User: The target is S-adenosylmethionine decarboxylase proenzyme from Candidatus Hadarchaeia: MFVMGIHVIAEFFGVEAGRISRVDTVQEILERVVLESGLHPVDSAFHQFEPHGVSGFFLLRESHLSVHTWPEHRYVALDIFSCGSEEPAFKALDLLIKGLQPKSVKKHVIWRGPLEKD

The starting nanobody, numbered sequentially, is: QVQLQESGGGLVQAGGSLRLSCAASEHTDDSLPSGWFRQAPGKEREFVAAIGPRGLMKYYADSVKGRFTISRDNAKRTQYLQMSSLKPEDTAVYYCAANGGGQKVIRGRKYSYWGQGTQVTVSS

Here is the predicted structure of the unmutated complex.
């Protein structure tokens, strides 16, 4: 059995709305997370929703990191896909928790690979 | 409406250095300059460098990586491009870019605001 990547999917609840309303604020947090976790960014893109809310995406050599915010619900949906090694993905999640400071987190981890079941 | 003013272009010998500056004018919606692009005659405008809102992450085109350095001073509403080891193929009009909202693709040409450009000419 071969694992080709790890997909971390997380729900952040109770995030301060001002922390997740505008692209520049969210972008700064995500850039710090990517750099400090040892992930290798290739490109990134962001969308500002009106009156507030952000979708952000990093294309990584390891695959990707994405974030979608709902300030009106104090909620962030995010996912981290990392090929080859799980450590950077879990470190990135820990750094996101520190940067966004949710009151609670729900996490799902999916190992991805070309194994076929009967 | 944001107005961006580039300065620091000119004529320089190959191997030389130049420093470009771009300042945002008054009457901005908090959009600060964050990108540099260039356009040579007969070519499309191409990405050169970009910098994150607090200067933590810097992005460079492969053709300039290791030779150019982007920086910013948010208190002065200004970004800079230090160009070193210049080559004739760096000859172009250099444009400052800023994003005021909507969609931002760091390496894409979909920035909201653009300066008028400054000419950089590198002779052999």
């Amino acid at each position: 059995m071969f694992v080709m990547g790890i997909h971390v999917i997380a729900e952040f609840f109770g995030v301060e709305a001002g922390r997740i309303s505008r692209v520049d604020t969210v972008q700064e947090i995500l850039e710090r997370v990517v750099l400090e976790s040892g992930l290798h960014p290739v490109d990134s893109a962001f969308h500002q929703f009106e009156p507030h809310g952000v979708s952000g995406f990093f294309l990584l050599r390891e695959s990707h990191l994405s974030v979608h915010t709902w300030p009106e619900h104090r909620y962030v949906a995010l996912d981290i896909f990392s090929c080859g090694s799980e450590e950077p993905a879990f470190k990135a999640l820990d750094l996101l928790i520190k940067g966004l400071q949710p009151k609670s987190v729900k996490k799902h981890v999916i190992w991805r690979g070309p194994l076929e079941k009967d | 409406q944001v107005q961006l003013q580039e300065s620091g272009g000119g004529l320089v010998q190959a191997g030389g250095s130049l420093r470009l500056s771009c300042a945002a004018s008054e009457h901005t919606d908090d959009s600060l300059p964050s990108g540099w692009f260039r356009q040579a005659p007969g070519k499309e405008r191409e990405f050169v460098a970009a910098i994150g809102p607090r200067g933590l992450m810097k992005y460079y085109a492969d053709s300039v990586k290791g030779r150019f350095t982007i920086s910013r001073d948010n208190a002065k509403r200004t970004q800079y491009l230090q160009m070193s080891s210049l080559k004739p193929e760096d000859t172009a009009v250099y444009y400052c870019a800023a994003n005021g909202g909507g969609q931002k693709v760091i390496r894409g040409r979909k920035y909201s605001y653009w300066g008028q450009g400054t000419q950089v000419t590198v002779s052999s």

Model: All structures and binding outcomes here are computed rather than measured.

User: Imagine the binder with only P53R+V105A changed. How would its affinity compare?

Model: Predicted affinity is lower, so the start remains the working design. Neither version has a reliable pose to explain these CDR2 and CDR3 changes.

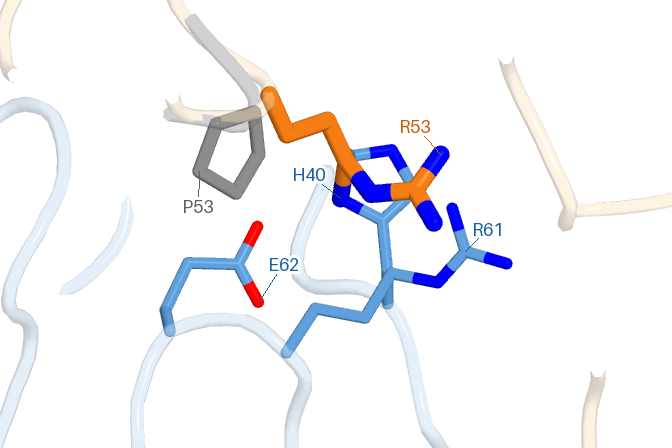
P53R near target H40 and R61, with the old binder overlaid on the new pose (old side chain gray, new orange, target blue). Each close-up shows one of several predicted models, with close polar atoms joined by dashes; the description keeps to bonds found in a majority of the models.

User: Does G52S+Q103S sacrifice binding strength?

Model: No, predicted strength improves, and both changes stay. A defined pose emerges, with S52 in CDR2 hydrogen-bonding to target E31 and S103 in CDR3 to target H47. Either small hydroxyl side chain may help anchor its loop.

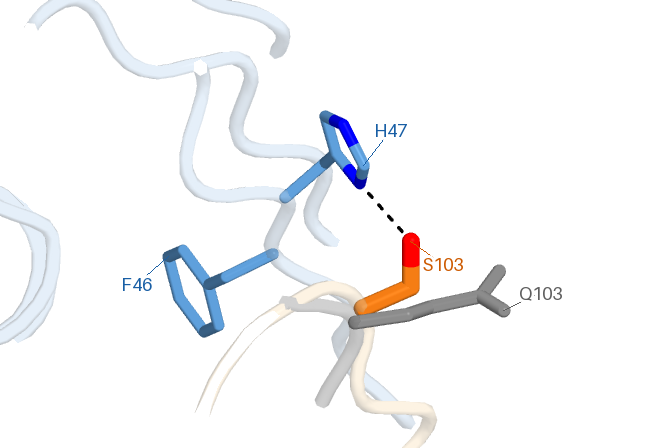
Q103S near target F46 and H47.

User: Is S103R+I106T an improvement?

Model: No, it is a large predicted regression. Binder S103 bonds to target H47, and I106 pairs backbones with target S44. With a bulky arginine and a smaller, polar threonine there, the pose becomes uncertain.

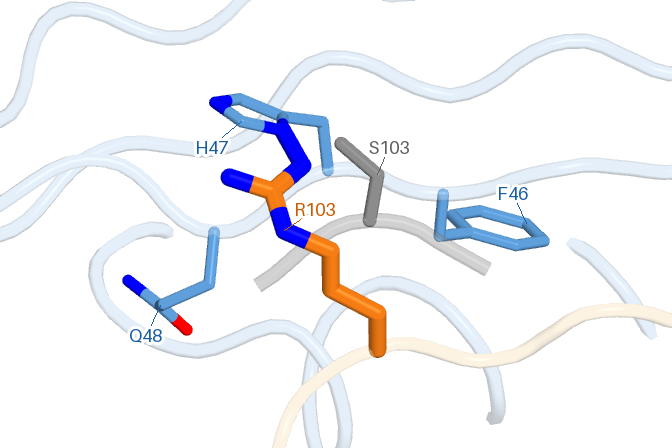
S103R near target F46, H47 and Q48.

User: If we swap in R54M+L56Q+Y59F, does the binder hold on differently?

Model: Yes, its modelled hold is far weaker, with no dependable pose. The changes remove the charge pairing R54 with target E28, the leucine against target R32, and the Y59 hydroxyl that probably bonds to target S44. Any of these losses could matter.

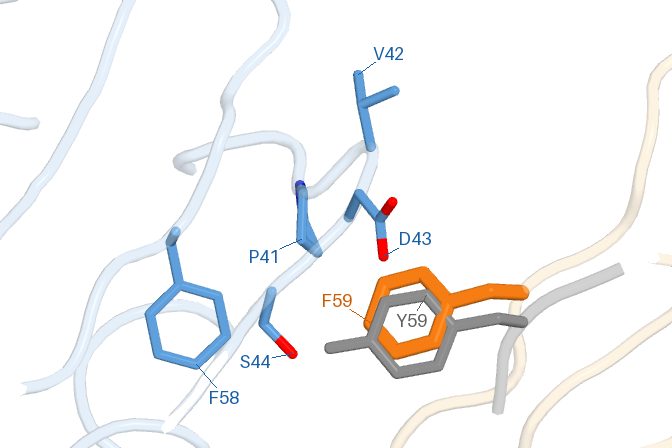
Y59F near target V42, D43 and S44.

User: Would L56I+M57L+K104F raise or lower binding?

Model: It is expected to raise it, and all three join the working design. The pose shifts. Where L56 touched only target R32, I56 also meets E28, E31 and L35 along the helix. L57 keeps methionine's hydrophobic contacts with target V34, L35 and F58. Position 104 loses its bond to target Q27 and switches backbone partner from F46 to S44. Broader helix packing may help, though no change is isolated.

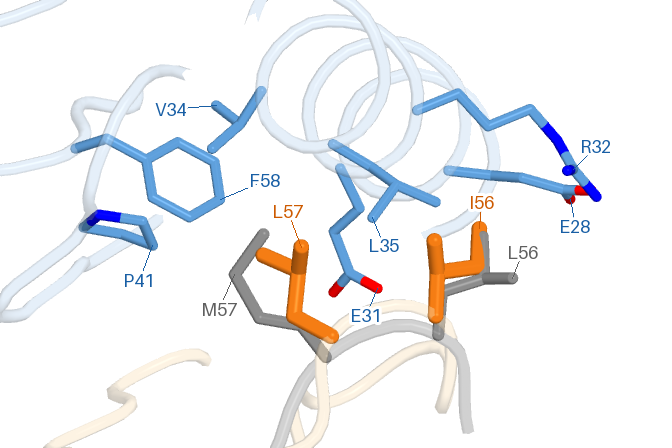
M57L and L56I near target E31, R32, L35 and F58.

User: Imagine the working design with P53S+R54K. How does affinity compare?

Model: It is predicted to be far lower. P53 rests against target Q27, while R54 forms a salt bridge with target D24 and lies along the helix. The variant cannot be placed reliably, perhaps because these contacts support this pose.

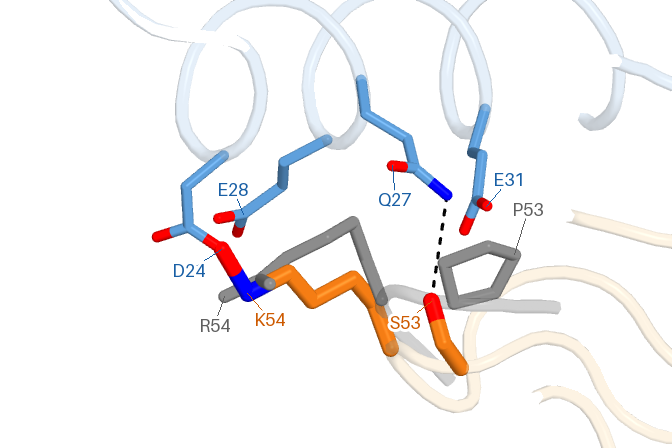
R54K and P53S near target D24, Q27 and E28.

User: Does S52R+L57A cost binding strength?

Model: Yes, predicted strength falls sharply, and no clear pose remains. Alanine probably cannot fill leucine's place against target V34, L35 and F58. Arginine complements target E31 in charge but may not fit where serine bonds to it.

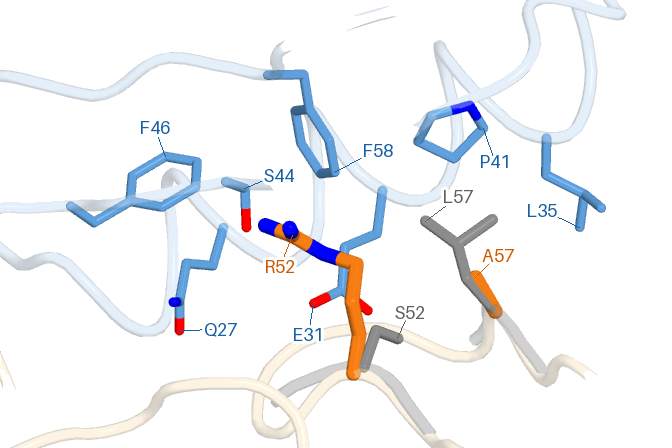
L57A and S52R overlaid on the earlier pose, near target E31, L35 and F58.

User: Does V105T+I106V improve binding?

Model: Yes, an improvement is predicted, and both are kept. Threonine retains valine's contact with target D43 and adds hydrogen bonds to D43 and the V42 backbone, suggesting that a hydroxyl suits this strand. Binder V106 keeps the backbone pairing with V42 but no longer touches target P41. Elsewhere, R54 regains a salt bridge with target E28.

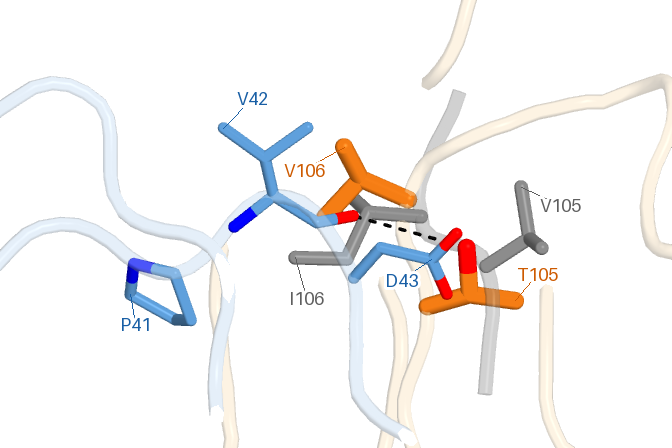
I106V and V105T near target P41, V42 and D43.

User: With I56S+L57V swapped in, does the hold change?

Model: Yes, the predicted hold is much weaker and the pose unresolved. I56 lies against target E28, E31 and R32, and L57 covers the neighboring hydrophobic patch. Shortening both probably strips away packing.

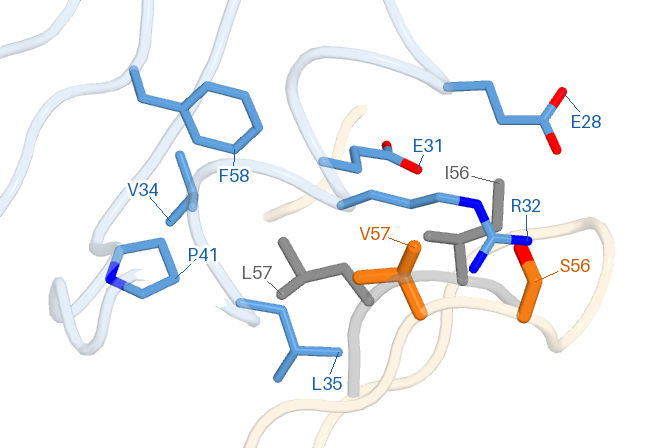
L57V and I56S near target E31, R32, V34 and L35.

User: Should I56L+K110R raise or lower binding?

Model: Lower it greatly, according to the prediction. Leucine trades target E28 for L35, and binder T105 loses its bond to the target V42 backbone. R110 keeps lysine's salt bridge with target D43 and adds a bond to the S44 backbone. These modest differences do not readily explain so large a drop.

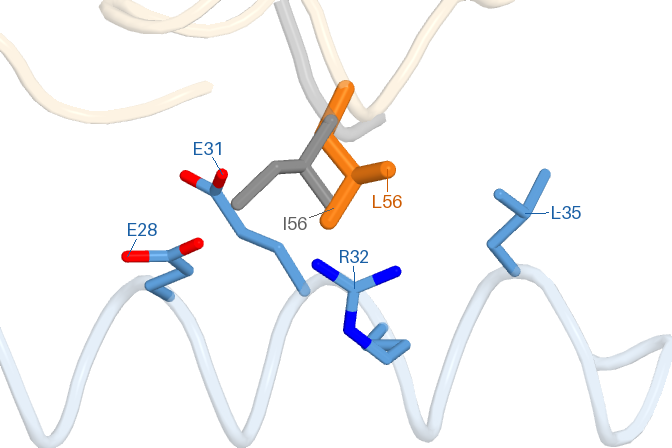
I56L near target E28, E31, R32 and L35.

User: Suppose only P53S+K110R differs from the working design. How does affinity compare?

Model: Computed affinity is higher, and both carry forward. P53 only grazes the target, and serine makes no lasting contact. R110 again pairs with target D43 and bonds to the S44 backbone, which binder S103 now bonds to as well. These bonds may explain the gain, and they point to I56L as the likelier problem in the previous trial.

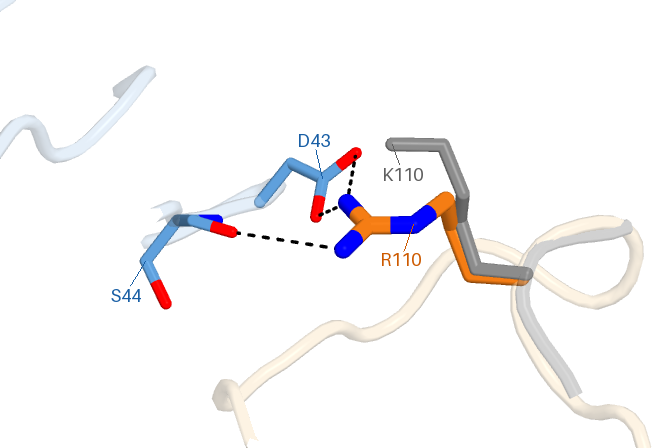
K110R near target D43 and S44.

User: Does L57V+K58M+T105S sacrifice strength?

Model: Yes, the predicted loss is large, leaving no trustworthy pose. K58 merely brushes target L35, so likelier causes are valine's shorter reach into the hydrophobic patch or the loss of threonine's methyl group beside target D43.

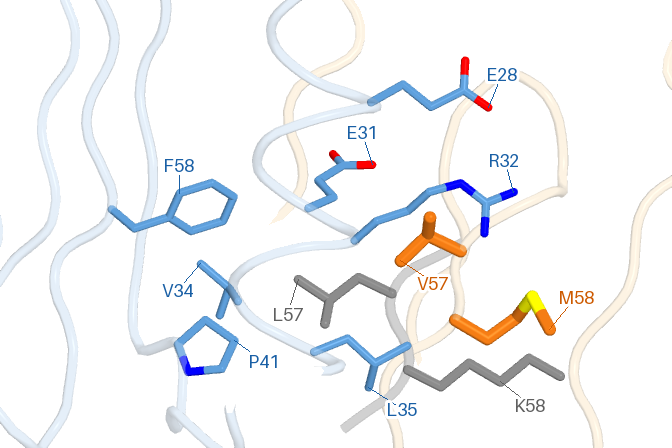
L57V and K58M near target V34, L35 and F58.

User: Is R54K+V106T an improvement?

Model: No, predicted binding is about the same, so the working design stands. Lysine keeps the salt bridge to target E28 but loses D24. T106 preserves the backbone pairing with target V42 and adds a bond there, while binder T105 loses one. Binder S53 and K54, damaging together earlier, are tolerated here, so context seems to matter.

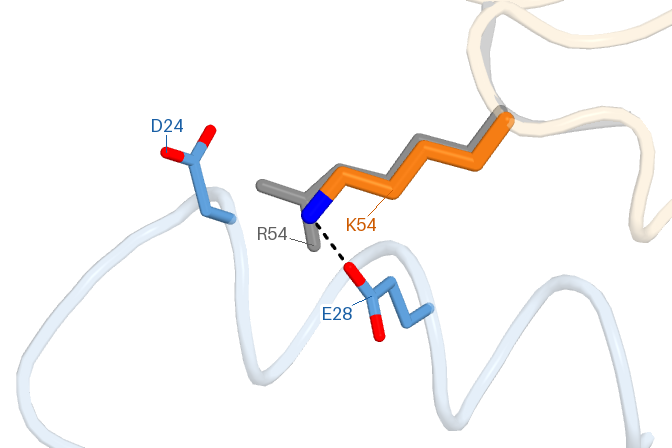
R54K near target D24 and E28.

User: If we swap in L57H+Y59S, is the hold any different?

Model: Yes, it is predicted to weaken greatly, with no settled pose. Histidine brings polarity to the hydrophobic patch that L57 covers. Serine probably cannot replace Y59, which lies against target H40 and P41 and hydrogen-bonds to R61.

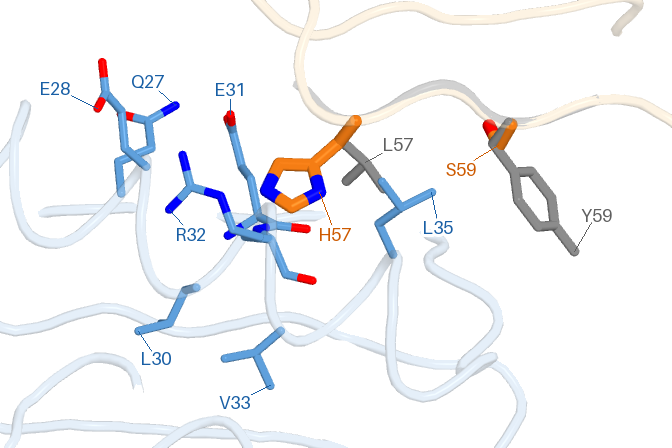
L57H and Y59S overlaid on the earlier pose, near target E31, R32 and L35.

User: Would F104S+V106T raise or lower binding?

Model: It is expected to lower it steeply, and the pose becomes doubtful. Since V106T is tolerated alongside R54K, the likelier cause is losing the F104 ring against target P41 and F58.

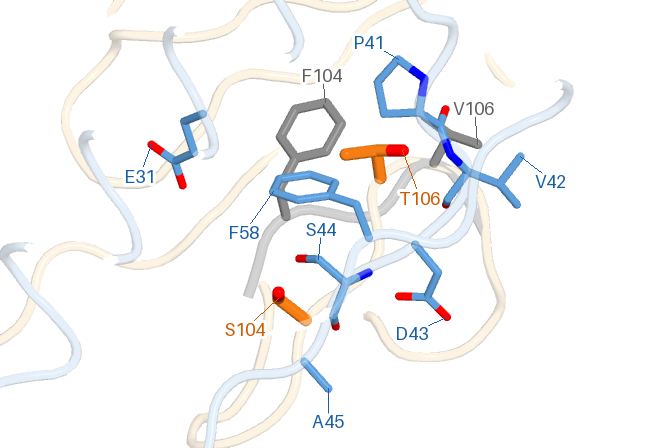
F104S and V106T overlaid on the earlier pose, near target P41, V42 and F58.

User: Imagine Y59E+F104Y+R110D. How would affinity compare?

Model: Predicted affinity is far lower, with no reliable placement. D110 would face target D43 with a like charge, E59 gives up the ring against target H40 and P41, and Y104 adds a hydroxyl at a hydrophobic contact. Their effects cannot be separated.

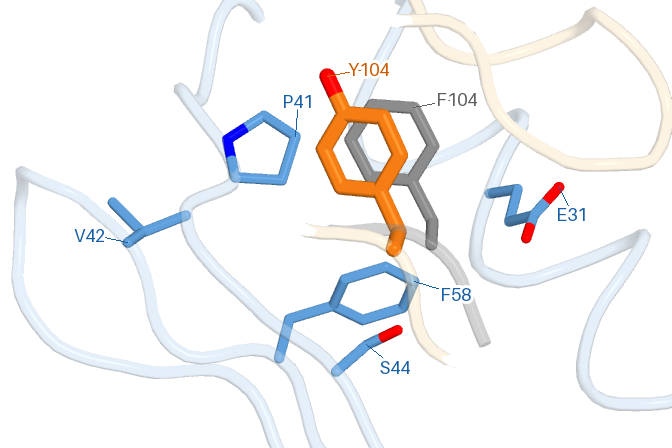
F104Y near target P41, S44 and F58.

User: Does I56K+S103H+R110N give up binding strength?

Model: Yes, a great deal in the prediction. K56 pairs with target E28 but sits near the positive R32. N110 keeps only a hydrogen bond to target D43 in place of the salt bridge, and binder S52 loses its bond to target E31. A new bond from H103 to target D43 apparently cannot compensate.

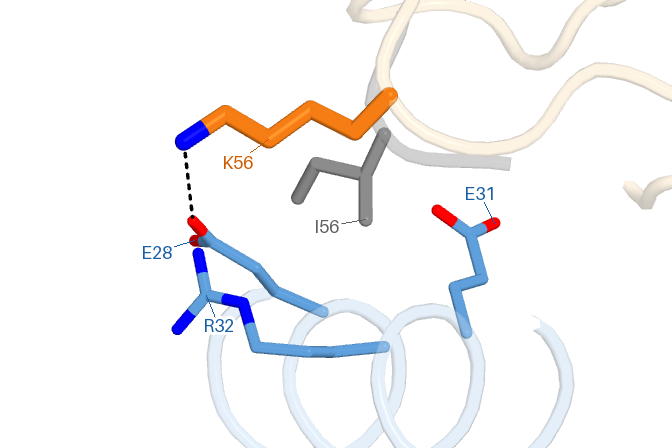
I56K near target E28, E31 and R32.

User: Which design is best overall?

Model: The one carrying G52S+P53S+L56I+M57L+Q103S+K104F+V105T+I106V+K110R, which has a confidently modelled interface and is predicted to bind far better than the start: QVQLQESGGGLVQAGGSLRLSCAASEHTDDSLPSGWFRQAPGKEREFVAAISSRGILKYYADSVKGRFTISRDNAKRTQYLQMSSLKPEDTAVYYCAANGGGSFTVRGRRYSYWGQGTQVTVSS

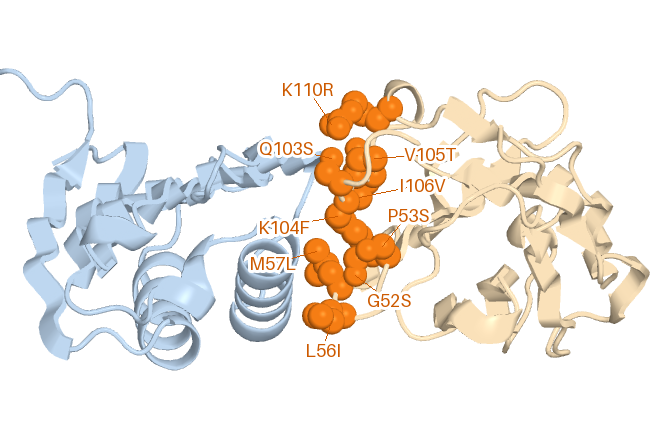
The final complex, with the target pale blue, the binder pale orange and changed side chains as orange spheres.

User: What does this target want from a binder?

Model: The predictions favor hydrophobic packing bordered by polar bonds. In CDR2, that means a small hydroxyl at 52 for target E31, a positive charge at 54 for target E28, isoleucine at 56 along the helix, leucine at 57 on target V34, L35 and F58, and tyrosine at 59 against target H40 and P41.

In CDR3, they favor backbone pairing from 104 and 106 to the target strand spanning V42 to S44, with phenylalanine at 104, hydroxyls at 103 and 105, and arginines at 107 and 110 around target D43.

They disfavor smaller or polar residues at 57, 59 and 104, replacing isoleucine at 56, and losing the positive charge at 110. Because every trial combines changes, these individual preferences remain inferences.